# Editing an antibody Fv against a SPOR domain-containing protein

We began with an antibody Fv that had no well-defined way of sitting on its target, a SPOR domain-containing protein from Candidatus Woesearchaeota. Every structure and binding effect here, however plausible, was computed rather than measured.

The target: MTGLEKIVKGEFFIRFDEGMLKEEQARELLESAGIEIIYHYITGVYQVKVPEKDYDSAFSKLEEMKEKKYIKSIEPVYRTNAF

The starting Fv: VH: QVQLVQSGAEVKKPGSSVKVSCKASGYTFSKSAMHWVRQAPGQGLEWIGYIIPEYRYIEYNQKFKDKATITADESTNTAYMELSSLRSEDTAVYYCAREGRGLDYWGQGTLVTVSS VL: DIQMTQSPSTLSASVGDRVTITCSASSSVYYLHWYQQKPGKAPKLLIYTTSNLYSGVPARFSGSGSGTEFTLTISSLQPDDFATYYCHQTNYEPLTFGQGTKVEVK

The two are predicted to dock like this:
């Protein structure tokens, strides 16, 4: 954890394997798991929000996608407490 | 209307440092990645890194990890890049560029000249 | 690092010509973009993700390709199109550009 940075609760950066999934399929998997897509970056990274309600169930679906190699990485989102 | 306005040209001596600014307007500064790209005279484009201002999430081209420091100030909608230990090979135009579907808006560029 | 190699490096053409520029990647990429740059100016985005025309870009520009081979085509060259063109991959860091293709008047 770096310096003044704080975790943004429920938000993650997700990298999919483009060789296994096209953008359409990745979006459908996230949406069907109840995971909100906040932004899709030029690098292919998705910034997502896992709902606080049923968090464990939704996050478990992300981990399952990673175990099946659809997702390459899941990283927490951090920010400073700036106004 | 998106605009990125960079600080003016700089002439620097080897071993010094320089901080280039990029003031953004016309979009939500905090939510979009801001990239830095350089172009040496007569050469192509070289990606330096990016920042996502709200999160201070930063990625660097490994080549520039010990050369460049990318920061942002959300209160002024301004991104910065500081270059340290300047050498003549660092002479280039430095661009900031906003991330959309590609790098869709670019600053006008800042010429940094490093000479004795 | 993924090397992006453009061909040709320089191309002489006349207004009305069909112009094709190629970009070869050293490894397969999906996120491939094209930029136009004129002397003394910042690059402008033309095409994002292989084939999507950016807003405000003339329809004579098109992109195609997949894997390691990509093309930018200008169907009928106009005076405004004499410039240098760059491909750019954003799949893998560092986000590398091609070396550029200069399209100049014949």
């Amino acid at each position: 954890m770096t310096g003044l940075e704080k975790i943004v609760k429920g938000e993650f950066f997700i990298r999919f394997d483009e060789g296994m999934l096209k953008e359409e399929q990745a979006r459908e998997l996230l949406e069907s798991a109840g995971i909100e897509i906040i932004y899709h970056y030029i690098t292919g990274v998705y910034q997502v929000k896992v709902p606080e309600k049923d968090y464990d169930s939704a996050f478990s679906k992300l981990e399952e996608m990673k175990e099946k190699k659809y997702i390459k990485s899941i990283e927490p989102v951090y920010r400073t407490n700036a106004f | 209307q998106v605009q990125l306005v960079q600080s003016g040209a700089e002439v620097k001596k080897p071993g010094s440092s320089v901080k280039v600014s990029c003031k953004a307007s016309g979009y939500t500064f905090s939510k979009s990645a801001m990239h830095w790209v350089r172009q040496a005279p007569g050469q192509g484009l070289e990606w330096i890194g990016y920042i996502i201002p709200e999160y201070r999430y930063i990625e660097y081209n490994q080549k520039f990890k010990d050369k460049a420091t990318i920061t942002a100030d959300e209160s002024t909608n301004t991104a910065y890049m500081e270059l340290s230990s300047l050498r003549s090979e660092d002479t280039a135009v430095y661009y900031c560029a906003r991330e959309g579907r590609g790098l869709d808006y670019w600053g006008q560029g800042t010429l940094v000249t490093v000479s004795s | 690092d993924i090397q992006m190699t453009q061909s040709p490096s320089t191309l002489s053409a006349s207004v009305g010509d069909r112009v094709t520029i190629t970009c070869s990647a050293s490894s397969s990429v999906y996120y491939l973009h094209w930029y136009q740059q004129k002397p003394g100016k910042a690059p402008k985005l033309l095409i994002y993700t292989t084939s999507n025309l950016y807003s405000g870009v003339p329809a004579r520009f098109s992109g195609s390709g997949s894997g390691t081979e990509f093309t930018l085509t200008i169907s009928s060259l106009q005076p405004d199109d004499f410039a240098t063109y760059y491909c750019h991959q954003t799949n893998y860091e560092p986000l590398t550009f091609g070396q550029g293709t200069k399209v100049e008047v014949k």

HC and LC mark the binder's heavy and light chains, each numbered sequentially, not by an antibody scheme. At each step, a script edited the best design so far, the incumbent.

## Step 1: LC E93F

The LC E93F variant had stronger predicted binding than the starting design. With glutamate at this CDR-L3 position there had been no settled pose; now the phenylalanine rested on target Thr43. A ring can cover threonine's methyl group without the cost of burying a charge, which may be why it helped. This became our incumbent.

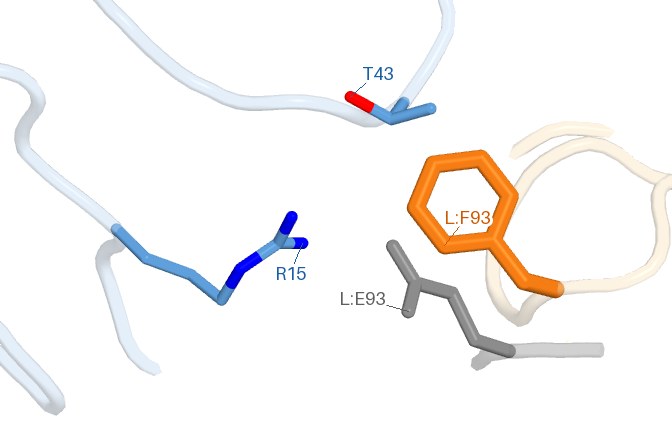
LC E93F near target Arg15 and Thr43, with the old side chain gray, the new one orange and target residues blue. Each close-up shows one of several predicted models, with close polar atoms joined by dashes; a bond that most other predictions lack is treated as absent in the text.

## Step 2: HC G100D/R101Y and LC Y31F

Carrying HC G100D/R101Y and LC Y31F, the binder was predicted to attach less firmly. In CDR-H3, HC Gly100 had grazed target Tyr39 and HC Arg101 had grazed target Ile42, while LC Tyr31 in CDR-L1 had lain against target Glu18, Thr43 and Gly44. The variant had no reliable pose, and we could not single out a cause.

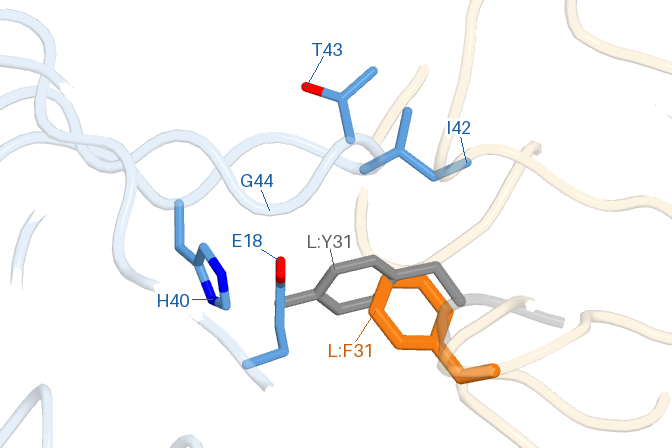
LC Y31F laid onto the incumbent's pose, near target Glu18, Thr43 and Gly44.

## Step 3: HC S32F

Once HC S32F was made, the modelled grip was looser than the incumbent's. The small CDR-H1 serine had only brushed target Tyr39. You might hope a ring would stack there, but the pose became uncertain, perhaps for lack of room.

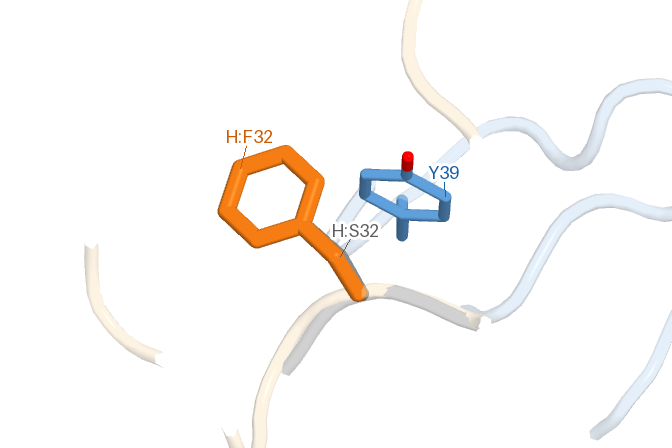
HC S32F laid onto the incumbent's pose, near target Tyr39.

## Step 4: LC Y31E

LC Y31E came out far behind the incumbent in predicted binding. The tyrosine's packing against target Glu18, Thr43 and Gly44 gave way to no clear pose. Removing a broad ring and placing an acid near target Glu18 could both have hurt.

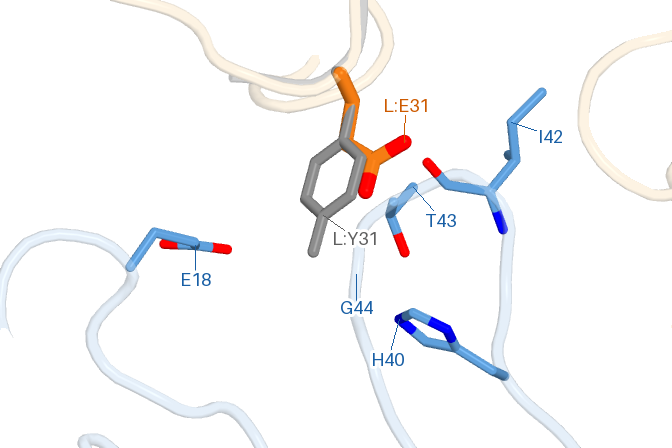
LC Y31E laid onto the incumbent's pose, near target Glu18, Thr43 and Gly44.

## Step 5: HC Y55N

With HC Y55N applied, predicted binding went down. This CDR-H2 tyrosine had nestled among target Val8, Gln47, Val77 and Arg79, hydrogen-bonding to Gln47. Asparagine can hydrogen-bond too, but it probably lacked the reach and surface, and the pose did not hold.

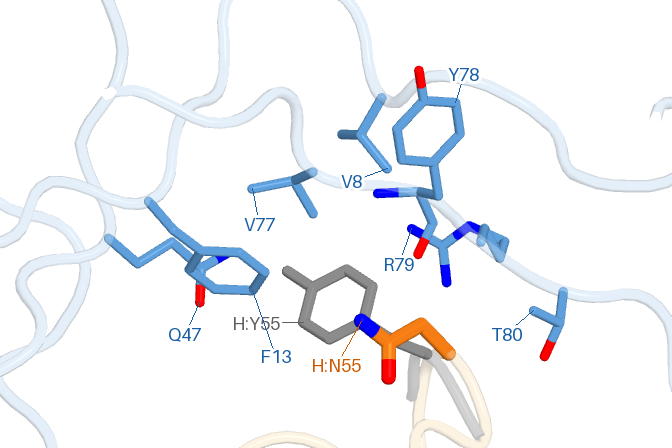
HC Y55N laid onto the incumbent's pose, near target Val8, Gln47, Val77 and Arg79.

## Step 6: HC S32H/I52V/R56N

For HC S32H/I52V/R56N, computed binding was far weaker than the incumbent's. In CDR-H2, HC Ile52 had leaned on target Tyr41, and HC Arg56 had skimmed target Thr80, Asn81 and Ala82. No dependable pose remained. A ring had again replaced HC Ser32 beside target Tyr39, though any of these edits could have been responsible.

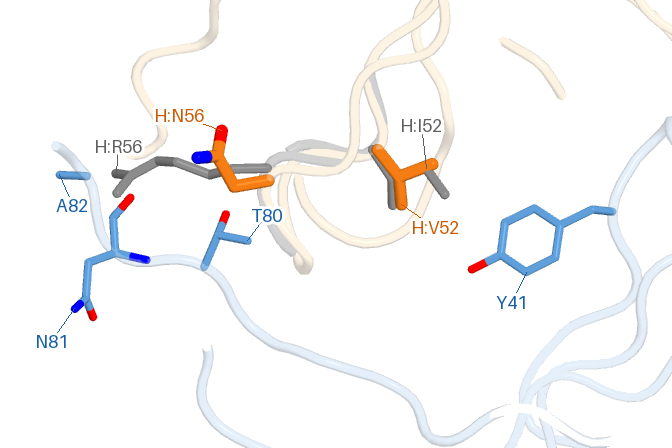
HC I52V/R56N laid onto the incumbent's pose, near target Tyr41, Thr80, Asn81 and Ala82.

## Step 7: HC I52L/G102R and LC F93R

With HC I52L/G102R and LC F93R, the binder was expected to attach less firmly. These edits reshaped the side chain on target Tyr41, put a charge where HC Gly102 had grazed target Ile42, and removed the ring on target Thr43. Arginine seems ill suited to covering nonpolar surface, but the pose dissolved without telling us which edit mattered.

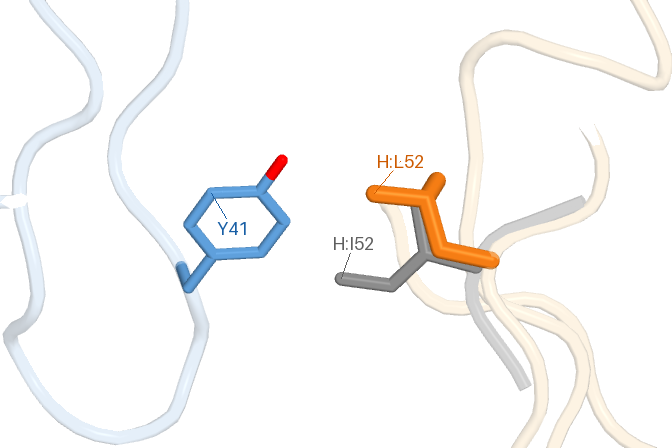
HC I52L laid onto the incumbent's pose, near target Tyr41.

## Step 8: HC E54Q

After HC E54Q, the binder was predicted to grip about as tightly as the incumbent. The CDR-H2 glutamate had met target Arg79 through packing, a backbone hydrogen bond and a salt bridge; glutamine made no lasting contact. Perhaps water competed enough that the bridge was worth little. We kept the glutamate.

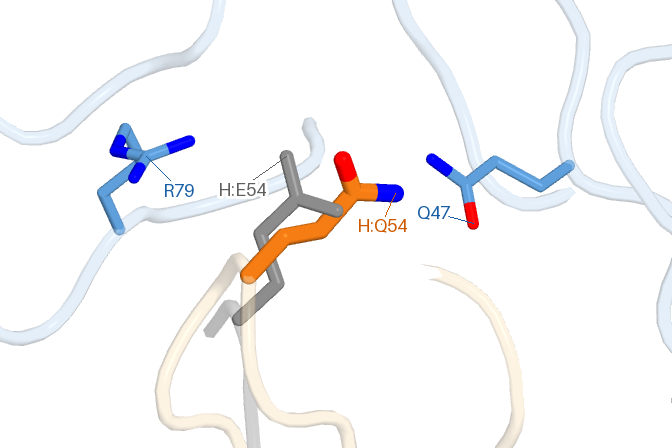
HC E54Q near target Gln47 and Arg79.

## Step 9: HC G102L

HC G102L came out far ahead of the incumbent in the predictions. Where the CDR-H3 glycine had hardly reached target Ile42, leucine packed against it, and the pose shifted. HC Ala33 now met target Tyr41, HC His35 met target Ile42, and the framework's HC Trp47 met target Thr43. Meanwhile HC Tyr55 left target Val8, and LC Tyr31 left target Glu18 and Thr43.

Burying one branched hydrocarbon against another apparently seated the Fv better around this target loop. We carried the leucine forward.

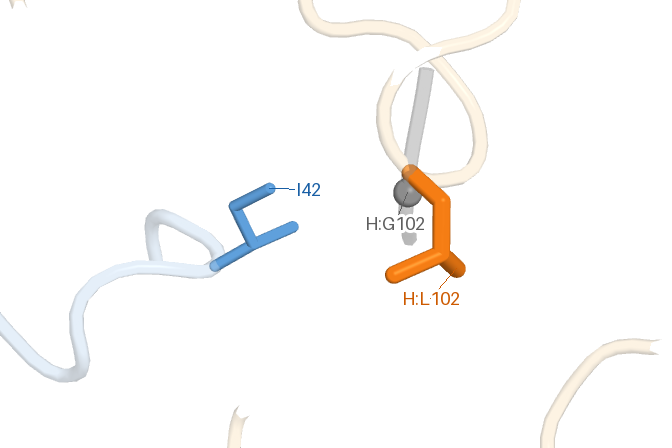
HC G102L near target Ile42.

## Step 10: LC N91S

When LC N91S was applied, predicted binding stayed flat. Either side chain at this CDR-L3 position only brushed target Glu18. Elsewhere, LC Tyr31 gained packing on target Glu23 while LC Tyr30 lost it on target Lys22, possibly an even trade. The incumbent stayed.

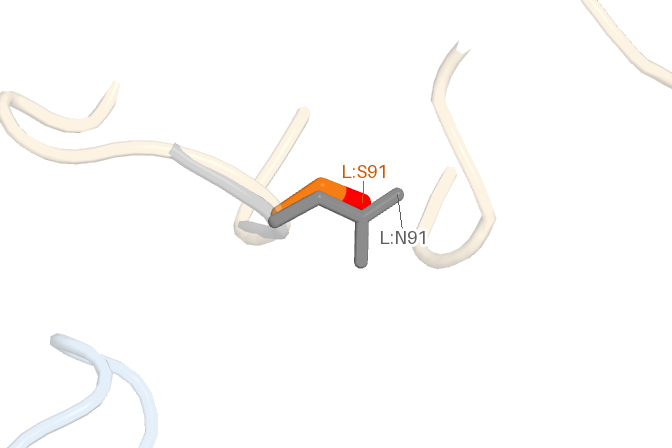
LC N91S, with no target residue close enough to be drawn.

## Step 11: HC Y57F

The HC Y57F variant's computed binding was on par with the incumbent's. Both rings lay against target Phe13 and Val45, so the hydroxyl seemed dispensable where CDR-H2 covered this hydrophobic patch. The incumbent kept its tyrosine.

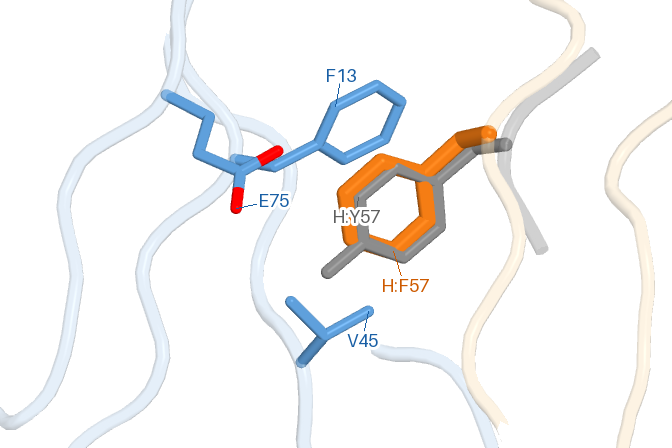
HC Y57F near target Phe13, Val45 and Glu75.

## Step 12: HC E99V

Carrying HC E99V, the binder was predicted to attach far less firmly. The CDR-H3 glutamate had packed along target Tyr41 and Ile42 and hydrogen-bonded to the Ile42 backbone. Valine's side chain cannot make that bond, and no stable pose emerged. Even beside hydrophobic residues, a backbone may need a polar partner.

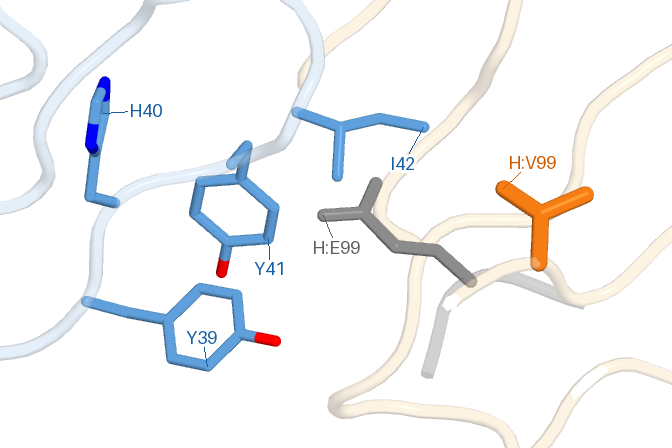
HC E99V laid onto the incumbent's pose, near target Tyr41 and Ile42.

## Step 13: HC Y57N and LC Y30F/Y92W

Once HC Y57N and LC Y30F/Y92W were made, the modelled grip was far looser than the incumbent's. The original tyrosines had rested on the target: HC Tyr57 on Phe13 and Val45, LC Tyr30 on Lys22, and LC Tyr92 on Glu18. The variant had no trustworthy pose. Uncovering the hydrophobic patch was a plausible cause, though never isolated.

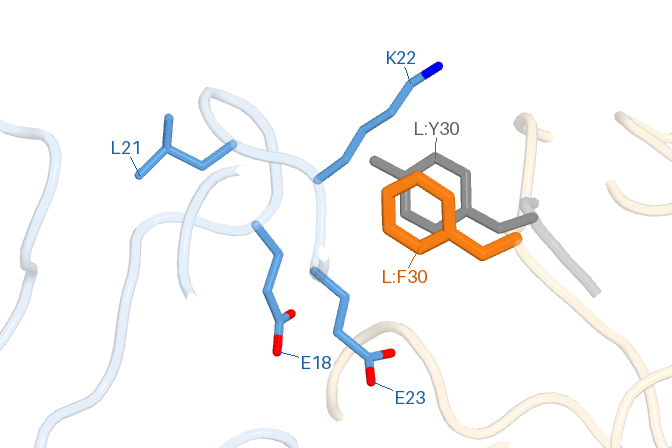
LC Y30F laid onto the incumbent's pose, near target Glu18, Lys22 and Glu23.

## Step 14: HC Y57W and LC Y30R/L95F

HC Y57W with LC Y30R/L95F fell far behind the incumbent in predicted binding. Yet each position kept its target partners: HC Trp57 covered Phe13 and Val45 and also reached Glu75, LC Arg30 lay on Lys22, and LC Phe95 on Ile42 and Thr43. HC Arg56 even gained a salt bridge to target Glu5.

However, HC Trp47 came off target Thr43, and LC Phe93 lost a backbone hydrogen bond to target Glu18. Crowding, or arginine beside lysine, may have contributed, but the contacts did not explain so large a drop.

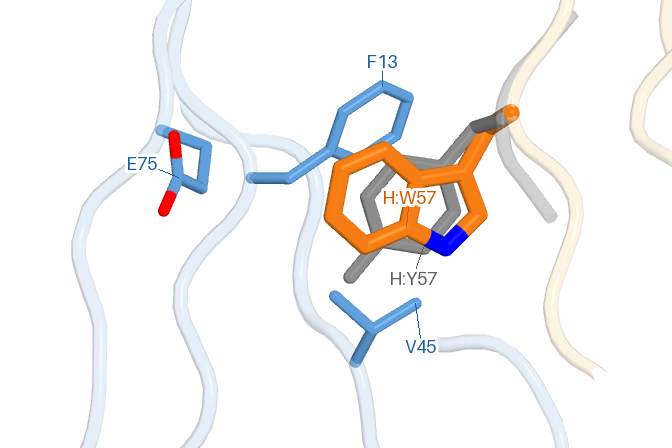
HC Y57W near target Phe13, Val45 and Glu75.

## Step 15: HC Y57F and LC Y30E/Y54H

With HC Y57F and LC Y30E/Y54H applied, predicted binding went up. HC Phe57 still covered target Phe13 and Val45, and LC position 54, in CDR-L2, made no consistent contact before or after. LC Glu30 kept the tyrosine's packing on target Lys22 and added packing on target Glu23 and a hydrogen bond to its backbone, despite their like charges.

Since HC Y57F alone had been neutral, that bond was a tempting explanation, but the light-chain edits were never separated. We carried all three edits forward.

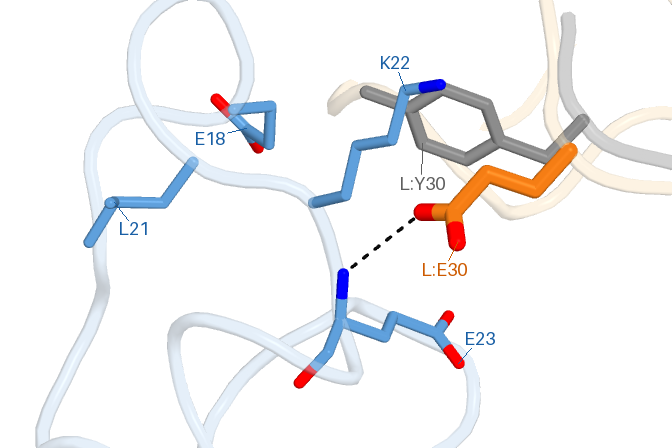
LC Y30E near target Glu18, Lys22 and Glu23.

## Step 16: HC E59Y

The HC E59Y variant had far weaker predicted binding than the incumbent. The CDR-H2 glutamate had formed a salt bridge with target Arg15; with tyrosine, there was no convincing pose. Lost charge pairing, added bulk or both could explain it.

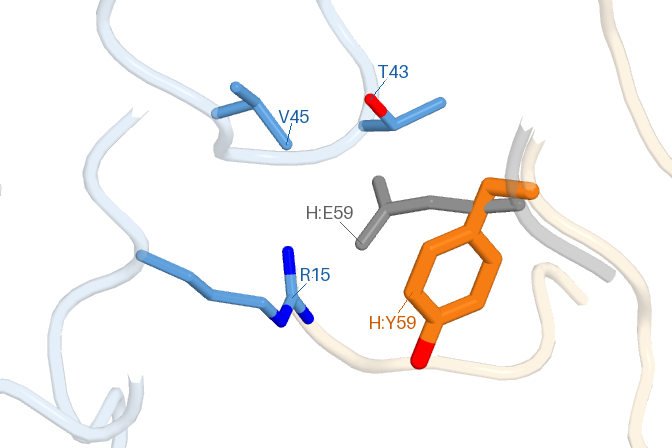
HC E59Y laid onto the incumbent's pose, near target Arg15, Thr43 and Val45.

## The final design

The best design came from step 15 and carried HC Y57F/G102L and LC Y30E/Y54H/E93F. Its predicted binding was far better than the start's, and its interface was confidently modelled.

Its sequence: VH: QVQLVQSGAEVKKPGSSVKVSCKASGYTFSKSAMHWVRQAPGQGLEWIGYIIPEYRFIEYNQKFKDKATITADESTNTAYMELSSLRSEDTAVYYCAREGRLLDYWGQGTLVTVSS VL: DIQMTQSPSTLSASVGDRVTITCSASSSVEYLHWYQQKPGKAPKLLIYTTSNLHSGVPARFSGSGSGTEFTLTISSLQPDDFATYYCHQTNYFPLTFGQGTKVEVK

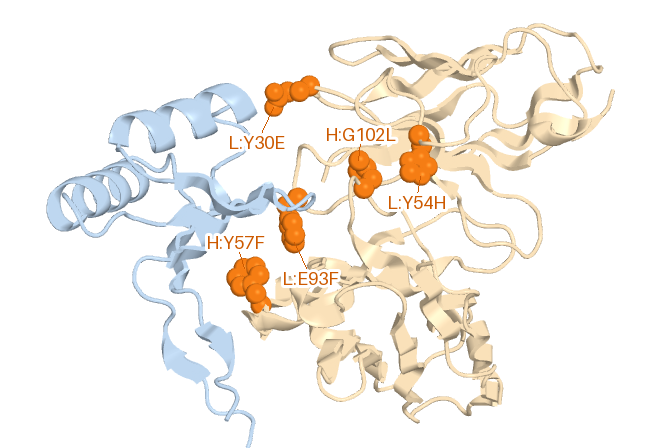
The whole final complex, with the target pale blue, the binder pale orange and side chains that differ from the start as orange spheres.

## What this target wants

So what did the predictions favor? Above all, they favored enclosing target Tyr41, Ile42 and Thr43. That meant leucine at HC 102, a phenylalanine ring at LC 93, and glutamate at HC 99 to bond with the target backbone, supported by HC Ala33, His35, Trp47, Tyr50, Ile52 and Leu103 and by LC Leu95.

On the target's strands, they favored tyrosine at HC 55 for Gln47, Val77 and Arg79, either tyrosine or phenylalanine at HC 57 for Phe13 and Val45, and glutamate at HC 59 for Arg15. The charge at HC 54 seemed optional in the earlier pose. Near target Lys22 and Glu23, the best design used LC Glu30 and Tyr31, though the glutamate's own contribution remained uncertain.

The predictions argued against a bulky ring at HC 32, an acid at LC 31, a short polar side chain at HC 55, and trading the glutamates at HC 59 and 99 for uncharged bulk or hydrocarbon.